# Antibody variants against a plant SUMO

An arginine projects from a loop of the target, the small ubiquitin-related modifier (SUMO) of flowering plants (Mesangiospermae), and meets both chains of the starting antibody Fv. All structures here, and all verdicts on binding, are computed rather than measured.

Target sequence: MSATQEEDKKPGDQGPAHINLKVKGQDGNEVFFRIKRATQLKKLMTAYCDRQSVDFNSIAFLFDGRRLRAEQTPDELDMEEGDEIDAMLHQTGGVAIC

Starting design: VH: QVQLVQSGAEVKKPGASVKVSCKGSGYTFTKYIIHWVRQAPGQRLEWIGEISPSRGIARYNQKFKGRVTLTVDISASTAYMELSSLRSEDTAVYYCARQNPLPDAFVIWGQGTLVTVSS VL: DVVMTQSPLSLPVTPGEPASISCRSSQSLLDPRGINPLNWYLQKPGQSPQLLIYGGSNRASGVPDRFSGSGSGTDFTLKISRVEAEDVGVYYCMQNHKYPYTFGQGTKVEIK

This is the structural model for those sequences.
């Protein structure tokens, strides 16, 4: 008689440790990032702002109906491979659309 | 214009379930997260959970996980909250609220639905 | 869970006088962008909550300039420079920094 205890809960087995994310600017330009699912999105946001030569606080990053915060992670947000983040100029354009 | 309209008050017995609806109008329903918040008589507001209509992903306050289910019907622009195994302490006004991404806050609220649980 | 603590819980005010409400979080709400995910809501008698302040200090659309929010990290304040009769109700702070989102106990502002 074999006594096997199966650990059928496999949260760590359900996807890669990294995912690819797209950041789409208001001009339609796309920038791709590969990031660990446990890494804070601060790294992506900083890299995007550096690439665009804009101040970190001038861009609002939006995903799935909400503004992203720098300390959030892809895991926390249940992000999936190829997910798209919108980057918008906060002070000039906003998303004040009815 | 932009509004959330909830279903009417409900009276339930302990052990029953209740399903409250929240119909959005005047906006693109799938672009905004819907939150559920309750307020027992004389108590603070309490966050129950949220659902993304576009992704169908719900997140729950762990206090309610296992008893609450959030769903959407995109074709009807309606979100639902179902709470099972009702107890007298579940007596509260239940609100739905729409999160805006900018400003990042609950900007639009439903009118509230009183759920009374009594024997 | 992030615990939000308000004081005072009851605040009787004479019309025309200022009011000040404190909200303290059990952990810092500040993110690296300098944004505090801290909102203030007013629930007038018999009504749903309405947004007053978002991001710690920004007035929502249509909110009179007598309302102001300040603070950072763990300590936040809502001020009403001159209370009017229409300002009565319960004021709640709320953090949307970490799940589960949590509210303060509420501060009941009433005319004495």
């Amino acid at each position: 008689m074999s006594a096997t205890q199966e650990e059928d809960k496999k949260p760590g087995d359900q996807g890669p440790a990294h995912i690819n994310l797209k950041v789409k600017g208001q001009d339609g330009n796309e920038v791709f990032f590969r990031i660990k699912r446990a890494t804070q999105l601060k790294k992506l946001m900083t890299a995007y702002c550096d690439r665009q030569s804009v101040d970190f606080n001038s861009i609002a990053f939006l995903f799935d109906g909400r503004r992203l915060r720098a300390e959030q992670t892809p895991d926390e947000l249940d992000m999936e491979e190829g997910d798209e983040i919108d980057a918008m100029l906060h002070q000039t354009g906003g998303v004040a659309i009815c | 214009q932009v509004q959330l309209v909830q279903s009417g008050a409900e009276v339930k017995k302990p052990g029953a379930s209740v399903k409250v609806s929240c119909k959005g109008s005047g906006y693109t329903f799938t672009k905004y997260i819907i939150h559920w918040v309750r307020q027992a008589p004389g108590q603070r507001l309490e966050w129950i959970g949220e659902i993304s209509p576009s992704r169908g992903i719900a997140r729950y306050n762990q206090k309610f996980k296992g008893r609450v289910t959030l769903t959407v019907d995109i074709s009807a622009s309606t979100a639902y909250m179902e709470l099972s195994s009702l107890r007298s302490e579940d007596t509260a006004v239940y609100y739905c609220a729409r999160q805006n991404p900018l400003p990042d806050a609950f900007v639009i609220w439903g009118q509230g639905t009183l759920v009374t649980v009594s024997s | 869970d992030v615990v939000m603590t308000q004081s005072p819980l009851s605040l009787p005010v004479t019309p025309g006088e200022p009011a000040s409400i404190s909200c303290r979080s059990s952990q810092s709400l500040l993110d690296p962008r300098g944004i505090n995910p801290l909102n203030w809501y007013l629930q007038k008698p018999g009504q749903s909550p309405q947004l007053l302040i978002y991001g710690g200090s920004n007035r929502a659309s249509g909110v009179p300039d007598r309302f102001s929010g300040s603070g950072s990290g763990t300590d936040f304040t809502l001020k009403i420079s001159r209370v009017e009769a229409e300002d009565v109700g319960v004021y709640y702070c709320m953090q949307n920094h970490k799940y589960p989102y949590t509210f303060g106990q509420g501060t009941k502002v009433e005319i004495k």

That arginine is Arg66. Antibody residues are marked heavy or light; all others are the target's. Numbering is sequential along each chain. Each variant is made from, and compared with, the incumbent, the best design so far.

## Heavy p.Arg55His and p.Leu102Trp

Heavy Arg55 forms salt bridges with Glu80 and Asp83, while heavy Leu102 rests against Ala60, Leu62, Arg67 and Val95. What do rings at both positions do?

Result: A predicted loss, with no reliable pose. Neither change can be blamed alone.

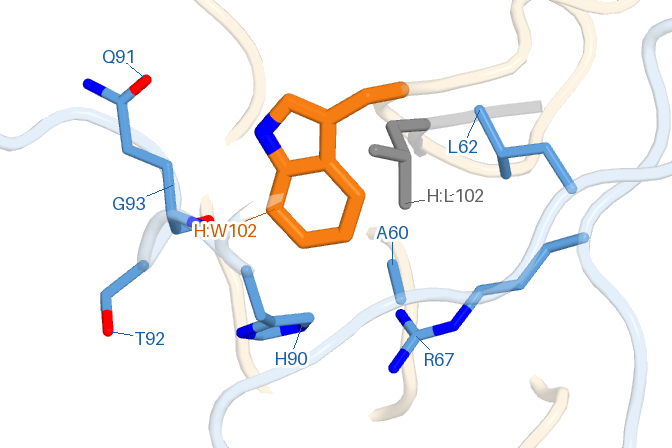
Heavy p.Leu102Trp near Ala60, Leu62 and Arg67, with the old side chain gray, the new one orange and target residues blue. Here and below, any dashes link polar atoms that lie close in one sampled model; some don't hold up in repeat predictions, and the text doesn't count them.

## Heavy p.Asp104Trp

Heavy Asp104 pairs with Arg69. How does tryptophan compare?

Result: The variant is predicted to bind more weakly and cannot be placed confidently. The lost charge or added bulk may be responsible.

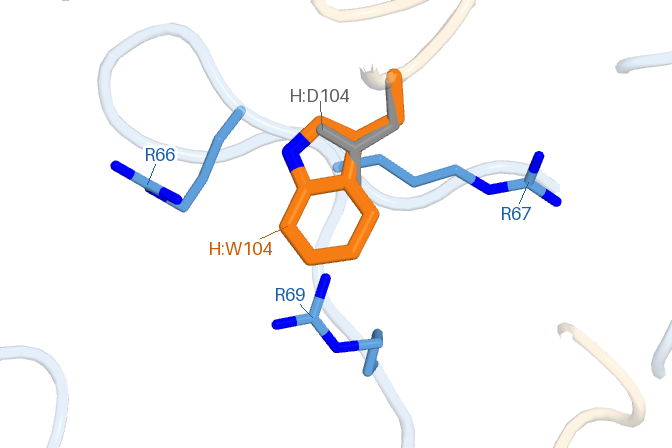
Heavy p.Asp104Trp, overlaid on the incumbent's pose, near Arg66, Arg67 and Arg69.

## Heavy p.Arg55Phe and p.Pro101Gln

Heavy Arg55 lies among acidic residues, and heavy Pro101 touches Gly65 and Arg66. What follows from phenylalanine and glutamine?

Result: This is a poorer predicted binder. No dependable pose emerges, and the two effects cannot be separated.

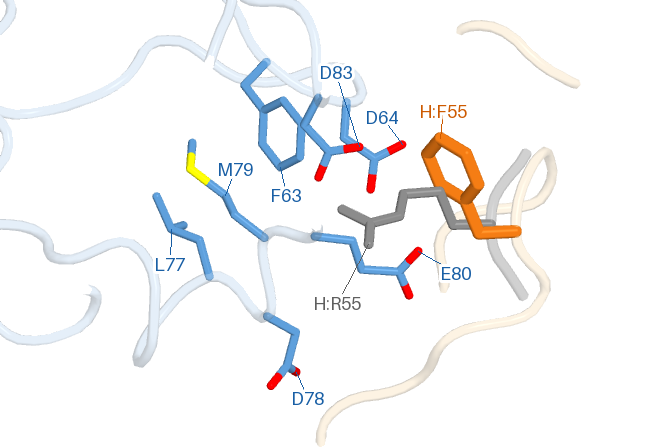
Heavy p.Arg55Phe, overlaid on the incumbent's pose, near Asp64, Glu80 and Asp83.

## Heavy p.Arg59Tyr

Heavy Arg59 forms a salt bridge with Asp78 and hydrogen-bonds to the Glu76 and Leu77 backbones. How does tyrosine fare?

Result: Predicted binding is about level, so the incumbent stays. Tyrosine only grazes these residues, suggesting that the arginine's bonds add little net benefit.

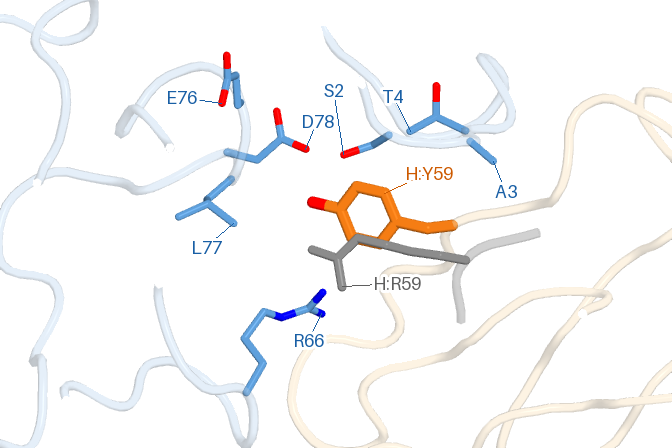
Heavy p.Arg59Tyr beside Glu76, Leu77 and Asp78.

## Light p.Pro32Trp

Light Pro32, in CDR-L1, touches Lys42 and Ala70. What does a much larger side chain do?

Result: Little changes in predicted binding, and proline stays. Tryptophan also reaches Phe56, without evident benefit.

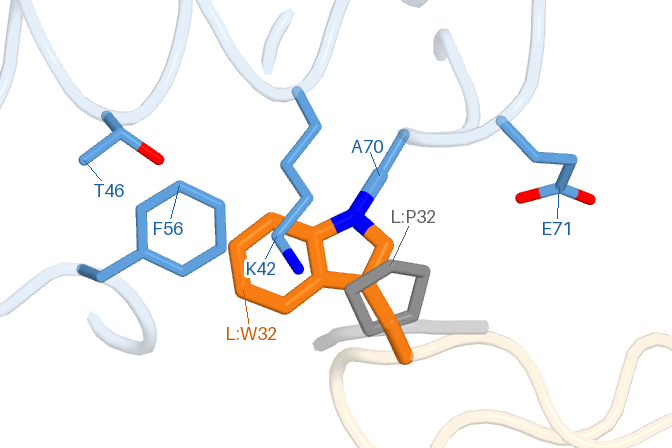
Light p.Pro32Trp with Lys42, Phe56 and Ala70.

## Light p.His97Tyr

Light His97, in CDR-L3, lies against Glu71, hydrogen-bonds to it, and makes a backbone bond to Arg69. What happens with tyrosine?

Result: A predicted gain makes this the incumbent. Tyrosine keeps the backbone bond and covers both Arg69 and Glu71, although light Tyr101 loses its bond to Arg66. The larger ring probably fits the carbon stems of these charged side chains better.

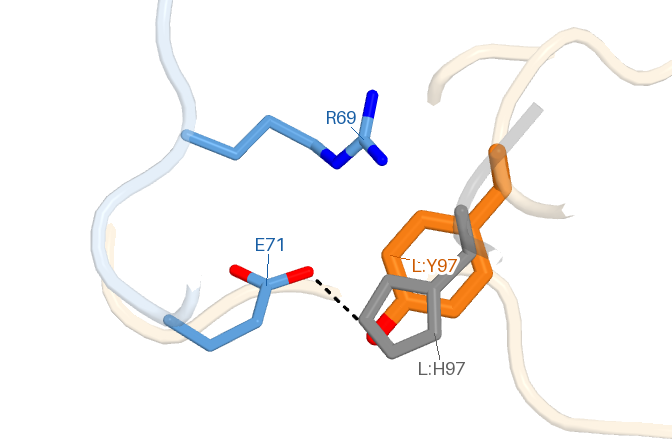
Light p.His97Tyr with Arg69 and Glu71.

## Heavy p.Gly56Ala

Heavy Gly56, in CDR-H2, has no lasting target contact. Does a methyl group matter?

Result: The prediction hardly moves, and glycine stays. Alanine likewise makes no stable contact.

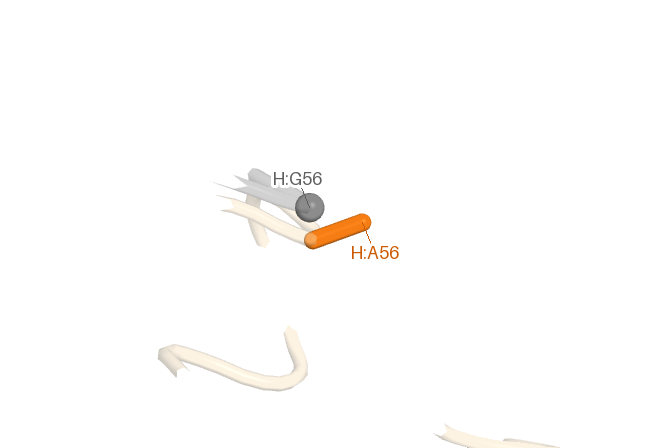
Heavy p.Gly56Ala, with no target residue close enough to show.

## Light p.Pro32Leu

Light Pro32 now touches only Ala70. How does leucine compare?

Result: This better predicted binder becomes the incumbent. Leucine contacts Ala70 and Glu71; heavy Arg55 and light Arg33 gain backbone bonds, while light Tyr97 loses one. Since tryptophan brings no predicted gain, fit or loop adjustment seems likelier than bulk as the cause.

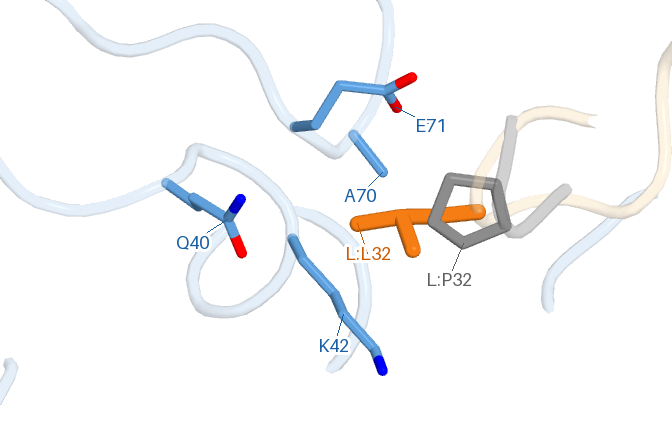
Light p.Pro32Leu near Lys42, Ala70 and Glu71.

## Heavy p.Arg55Tyr

Heavy Arg55 now lies against Phe63 and Asp64 and bonds to the Leu77 and Asp78 backbones. What does tyrosine do here?

Result: The predicted loss is large. Tyrosine keeps the packing and bonds to Asp83, but drops the backbone bonds. This acidic patch probably favors a flexible, positive hydrogen-bond donor, consistent with the histidine and phenylalanine variants.

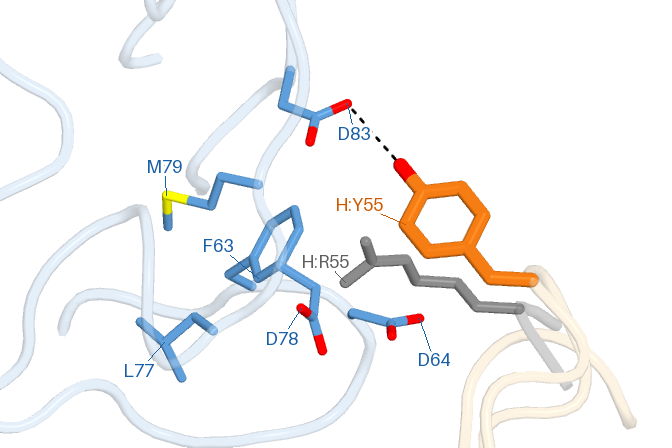
Heavy p.Arg55Tyr among Phe63, Asp64, Asp78 and Asp83.

## Light p.Tyr97Phe

Light Tyr97 covers Arg69 and Glu71 and now hydrogen-bonds to the latter. Does its hydroxyl matter?

Result: Predicted binding holds steady, and tyrosine stays. Phenylalanine keeps the packing without the bond, so the ring appears to do the work.

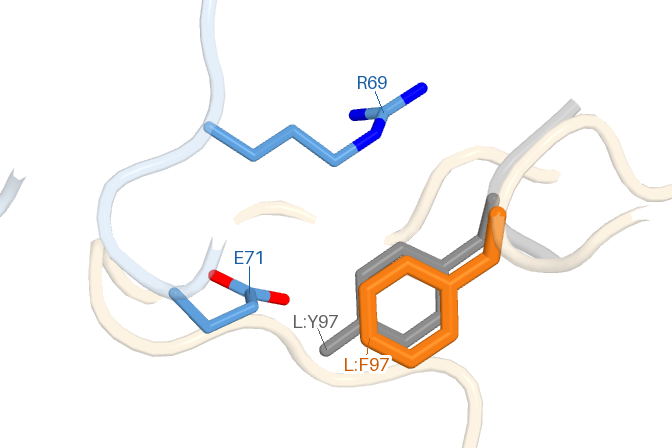
Light p.Tyr97Phe with Arg69 and Glu71.

## Light p.Tyr99Asn

Light Tyr99 hydrogen-bonds to Arg66. What about a shorter polar residue?

Result: The designs roughly tie in predicted binding, leaving the incumbent in place. Asparagine loses the contact, which therefore looks dispensable.

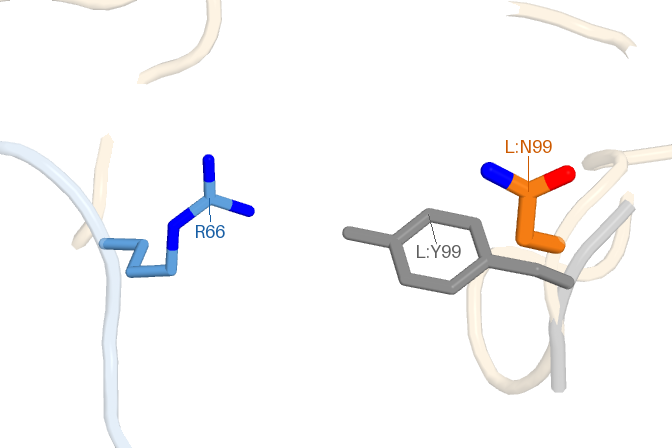
Light p.Tyr99Asn near Arg66.

## Heavy p.Pro101Tyr

Heavy Pro101, in CDR-H3, sits against Gly65 and Arg66. How does an aromatic ring fare?

Result: The variant is predicted to bind more weakly. Tyrosine touches Leu62, while heavy Leu102 loses Ala60 and Leu62, suggesting that the ring displaces its neighbor.

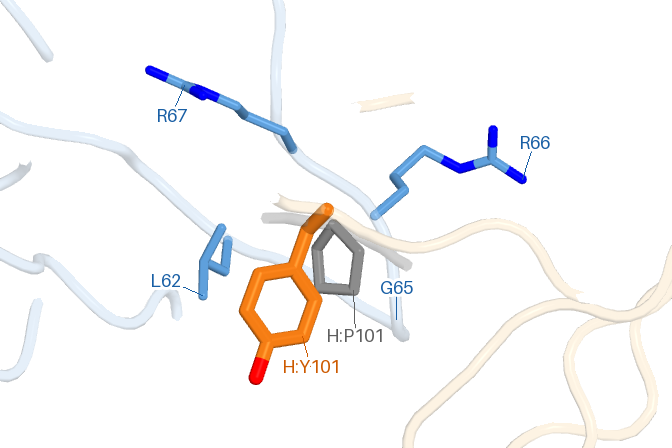
Heavy p.Pro101Tyr with Leu62, Gly65 and Arg66.

## Heavy p.Gln99Glu

Heavy Gln99 only brushes Gly65 and Arg66. What does a negative charge do?

Result: Predicted binding is essentially unchanged, and glutamine stays. Glutamate forms a salt bridge with Arg66, perhaps offset by the cost of shedding water.

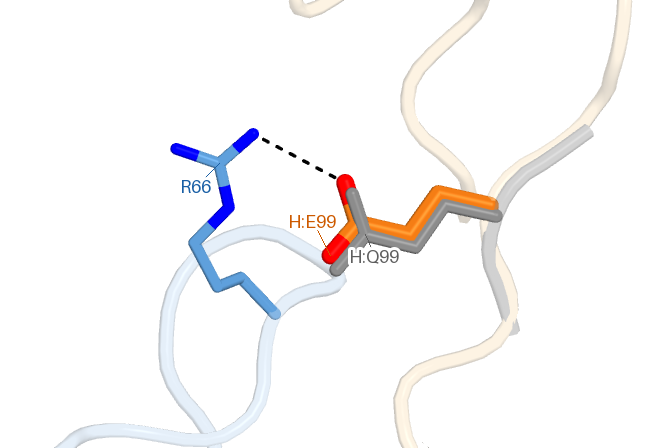
Heavy p.Gln99Glu beside Arg66.

## Heavy p.Pro101Ala and light p.Arg33Asn

Heavy Pro101 touches Gly65 and Arg66. Light Arg33 contacts Phe56, Asn57, Ile59, Phe61 and Ala70, close to the like charge of Arg67. What happens when both shrink?

Result: The pair is predicted to bind more tightly and becomes the incumbent. Heavy Ala101 touches Leu62 and Arg66; light Asn33 rests on Ala70 and bonds to its backbone. Less repulsion or a better-seated CDR-H3 could explain this, but neither change is tested alone.

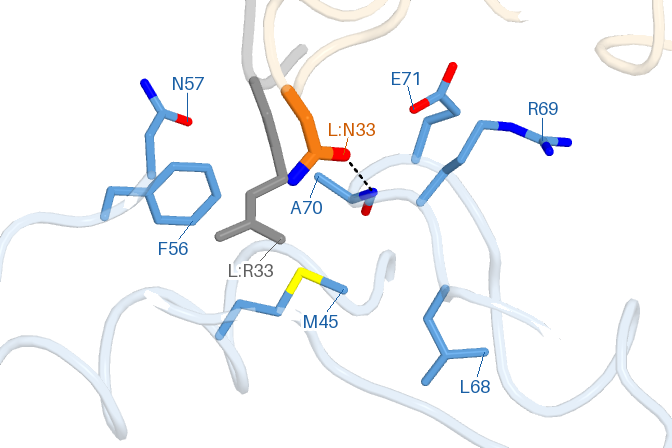
Light p.Arg33Asn near Phe56, Asn57 and Ala70.

## Heavy p.Arg55Tyr and light p.Leu32Ile

Heavy Arg55 contacts Phe63, Asp64 and Asp78, while light Leu32 touches Glu71 and makes a backbone bond to it. How do tyrosine and isoleucine fare together?

Result: A far poorer predicted binder, lacking a reliable pose. The heavy change is the likely cause, given its earlier effect alone.

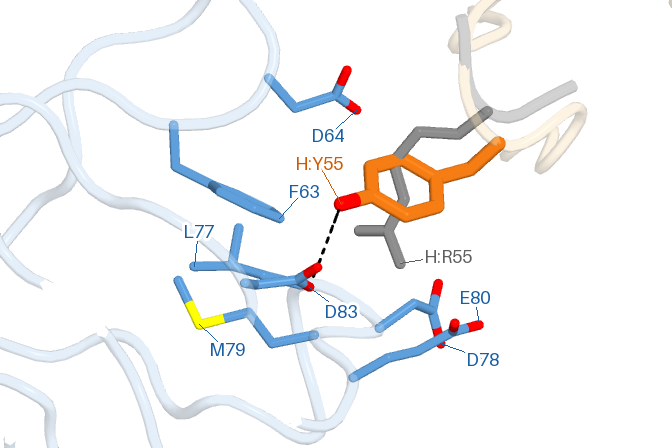
Heavy p.Arg55Tyr near Phe63, Asp64 and Asp78.

## Heavy p.Arg59Tyr in the current incumbent

Heavy Arg59 now bonds to Asp78 and the Glu76 backbone, near positively charged Arg66. What does tyrosine do in this setting?

Result: Predicted binding is again similar, and arginine stays. Tyrosine hydrogen-bonds to Asp78; reduced repulsion may balance the lost salt bridge.

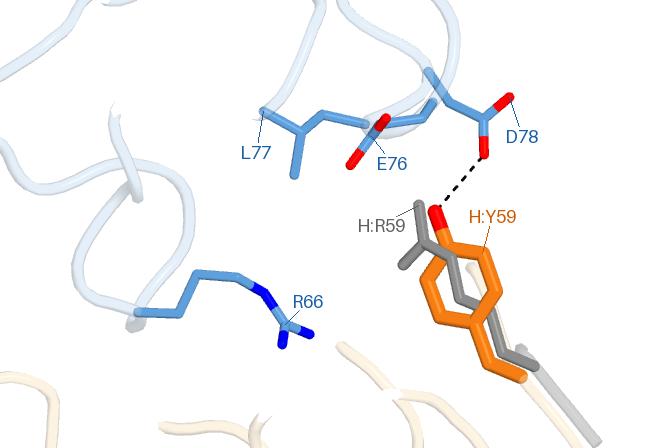
Heavy p.Arg59Tyr with Arg66, Glu76 and Asp78.

## Heavy p.Ala101Pro and p.Leu102Tyr

Heavy Ala101 touches Leu62 and Arg66, and heavy Leu102 nestles among Ala60, Leu62, Arg67 and His90. What follows from restoring proline beside a tyrosine?

Result: A predicted loss. Proline keeps alanine's contacts and adds Gly65, but tyrosine meets only His90 and Gln91. Leaving the hydrophobic patch may be costly, though proline could also contribute.

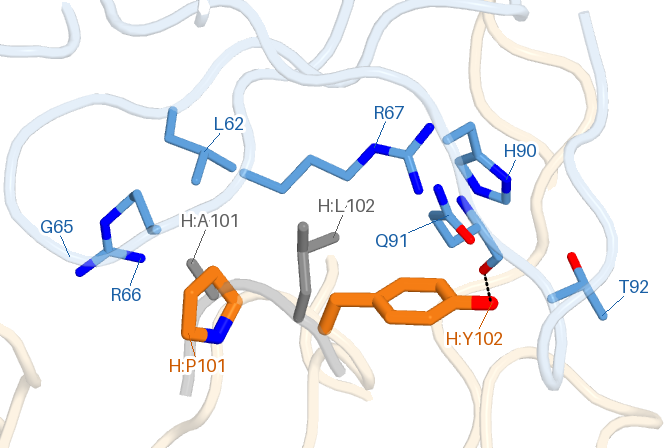
Heavy p.Ala101Pro and p.Leu102Tyr near Leu62, Arg66, His90 and Gln91.

## What this target wants

The best design carries light p.His97Tyr, light p.Pro32Leu, light p.Arg33Asn and heavy p.Pro101Ala. It is a far better predicted binder than the start, with a confidently modelled interface.

Final design: VH: QVQLVQSGAEVKKPGASVKVSCKGSGYTFTKYIIHWVRQAPGQRLEWIGEISPSRGIARYNQKFKGRVTLTVDISASTAYMELSSLRSEDTAVYYCARQNALPDAFVIWGQGTLVTVSS VL: DVVMTQSPLSLPVTPGEPASISCRSSQSLLDLNGINPLNWYLQKPGQSPQLLIYGGSNRASGVPDRFSGSGSGTDFTLKISRVEAEDVGVYYCMQNYKYPYTFGQGTKVEIK

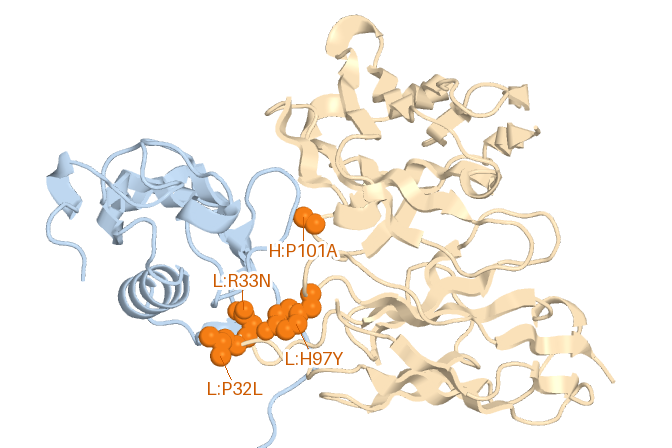
The final complex, with the target pale blue, the antibody pale orange and side chains that differ from the start as orange spheres.

The predictions most clearly favor arginine at heavy 55, facing the acidic surface around Asp64 and Asp78. Nearby, heavy Ser52 and heavy Ser54 bond to Asp64, and heavy Glu50 pairs with Arg66, though no variant tests them.

In CDR-H3, they favor a small residue at heavy 101 beside leucine at heavy 102, over Ala60 and Leu62. Along Arg69 to Glu71, they favor tyrosine or phenylalanine at light 97, leucine at light 32 and, together with heavy Ala101, neutral asparagine at light 33.

Heavy 56, 59 and 99 and light 99 tolerate the changes tried, and an extra contact need not bring a predicted gain. The predictions argue against aromatic residues at heavy 55, 101 and 104 and, less certainly, at heavy 102.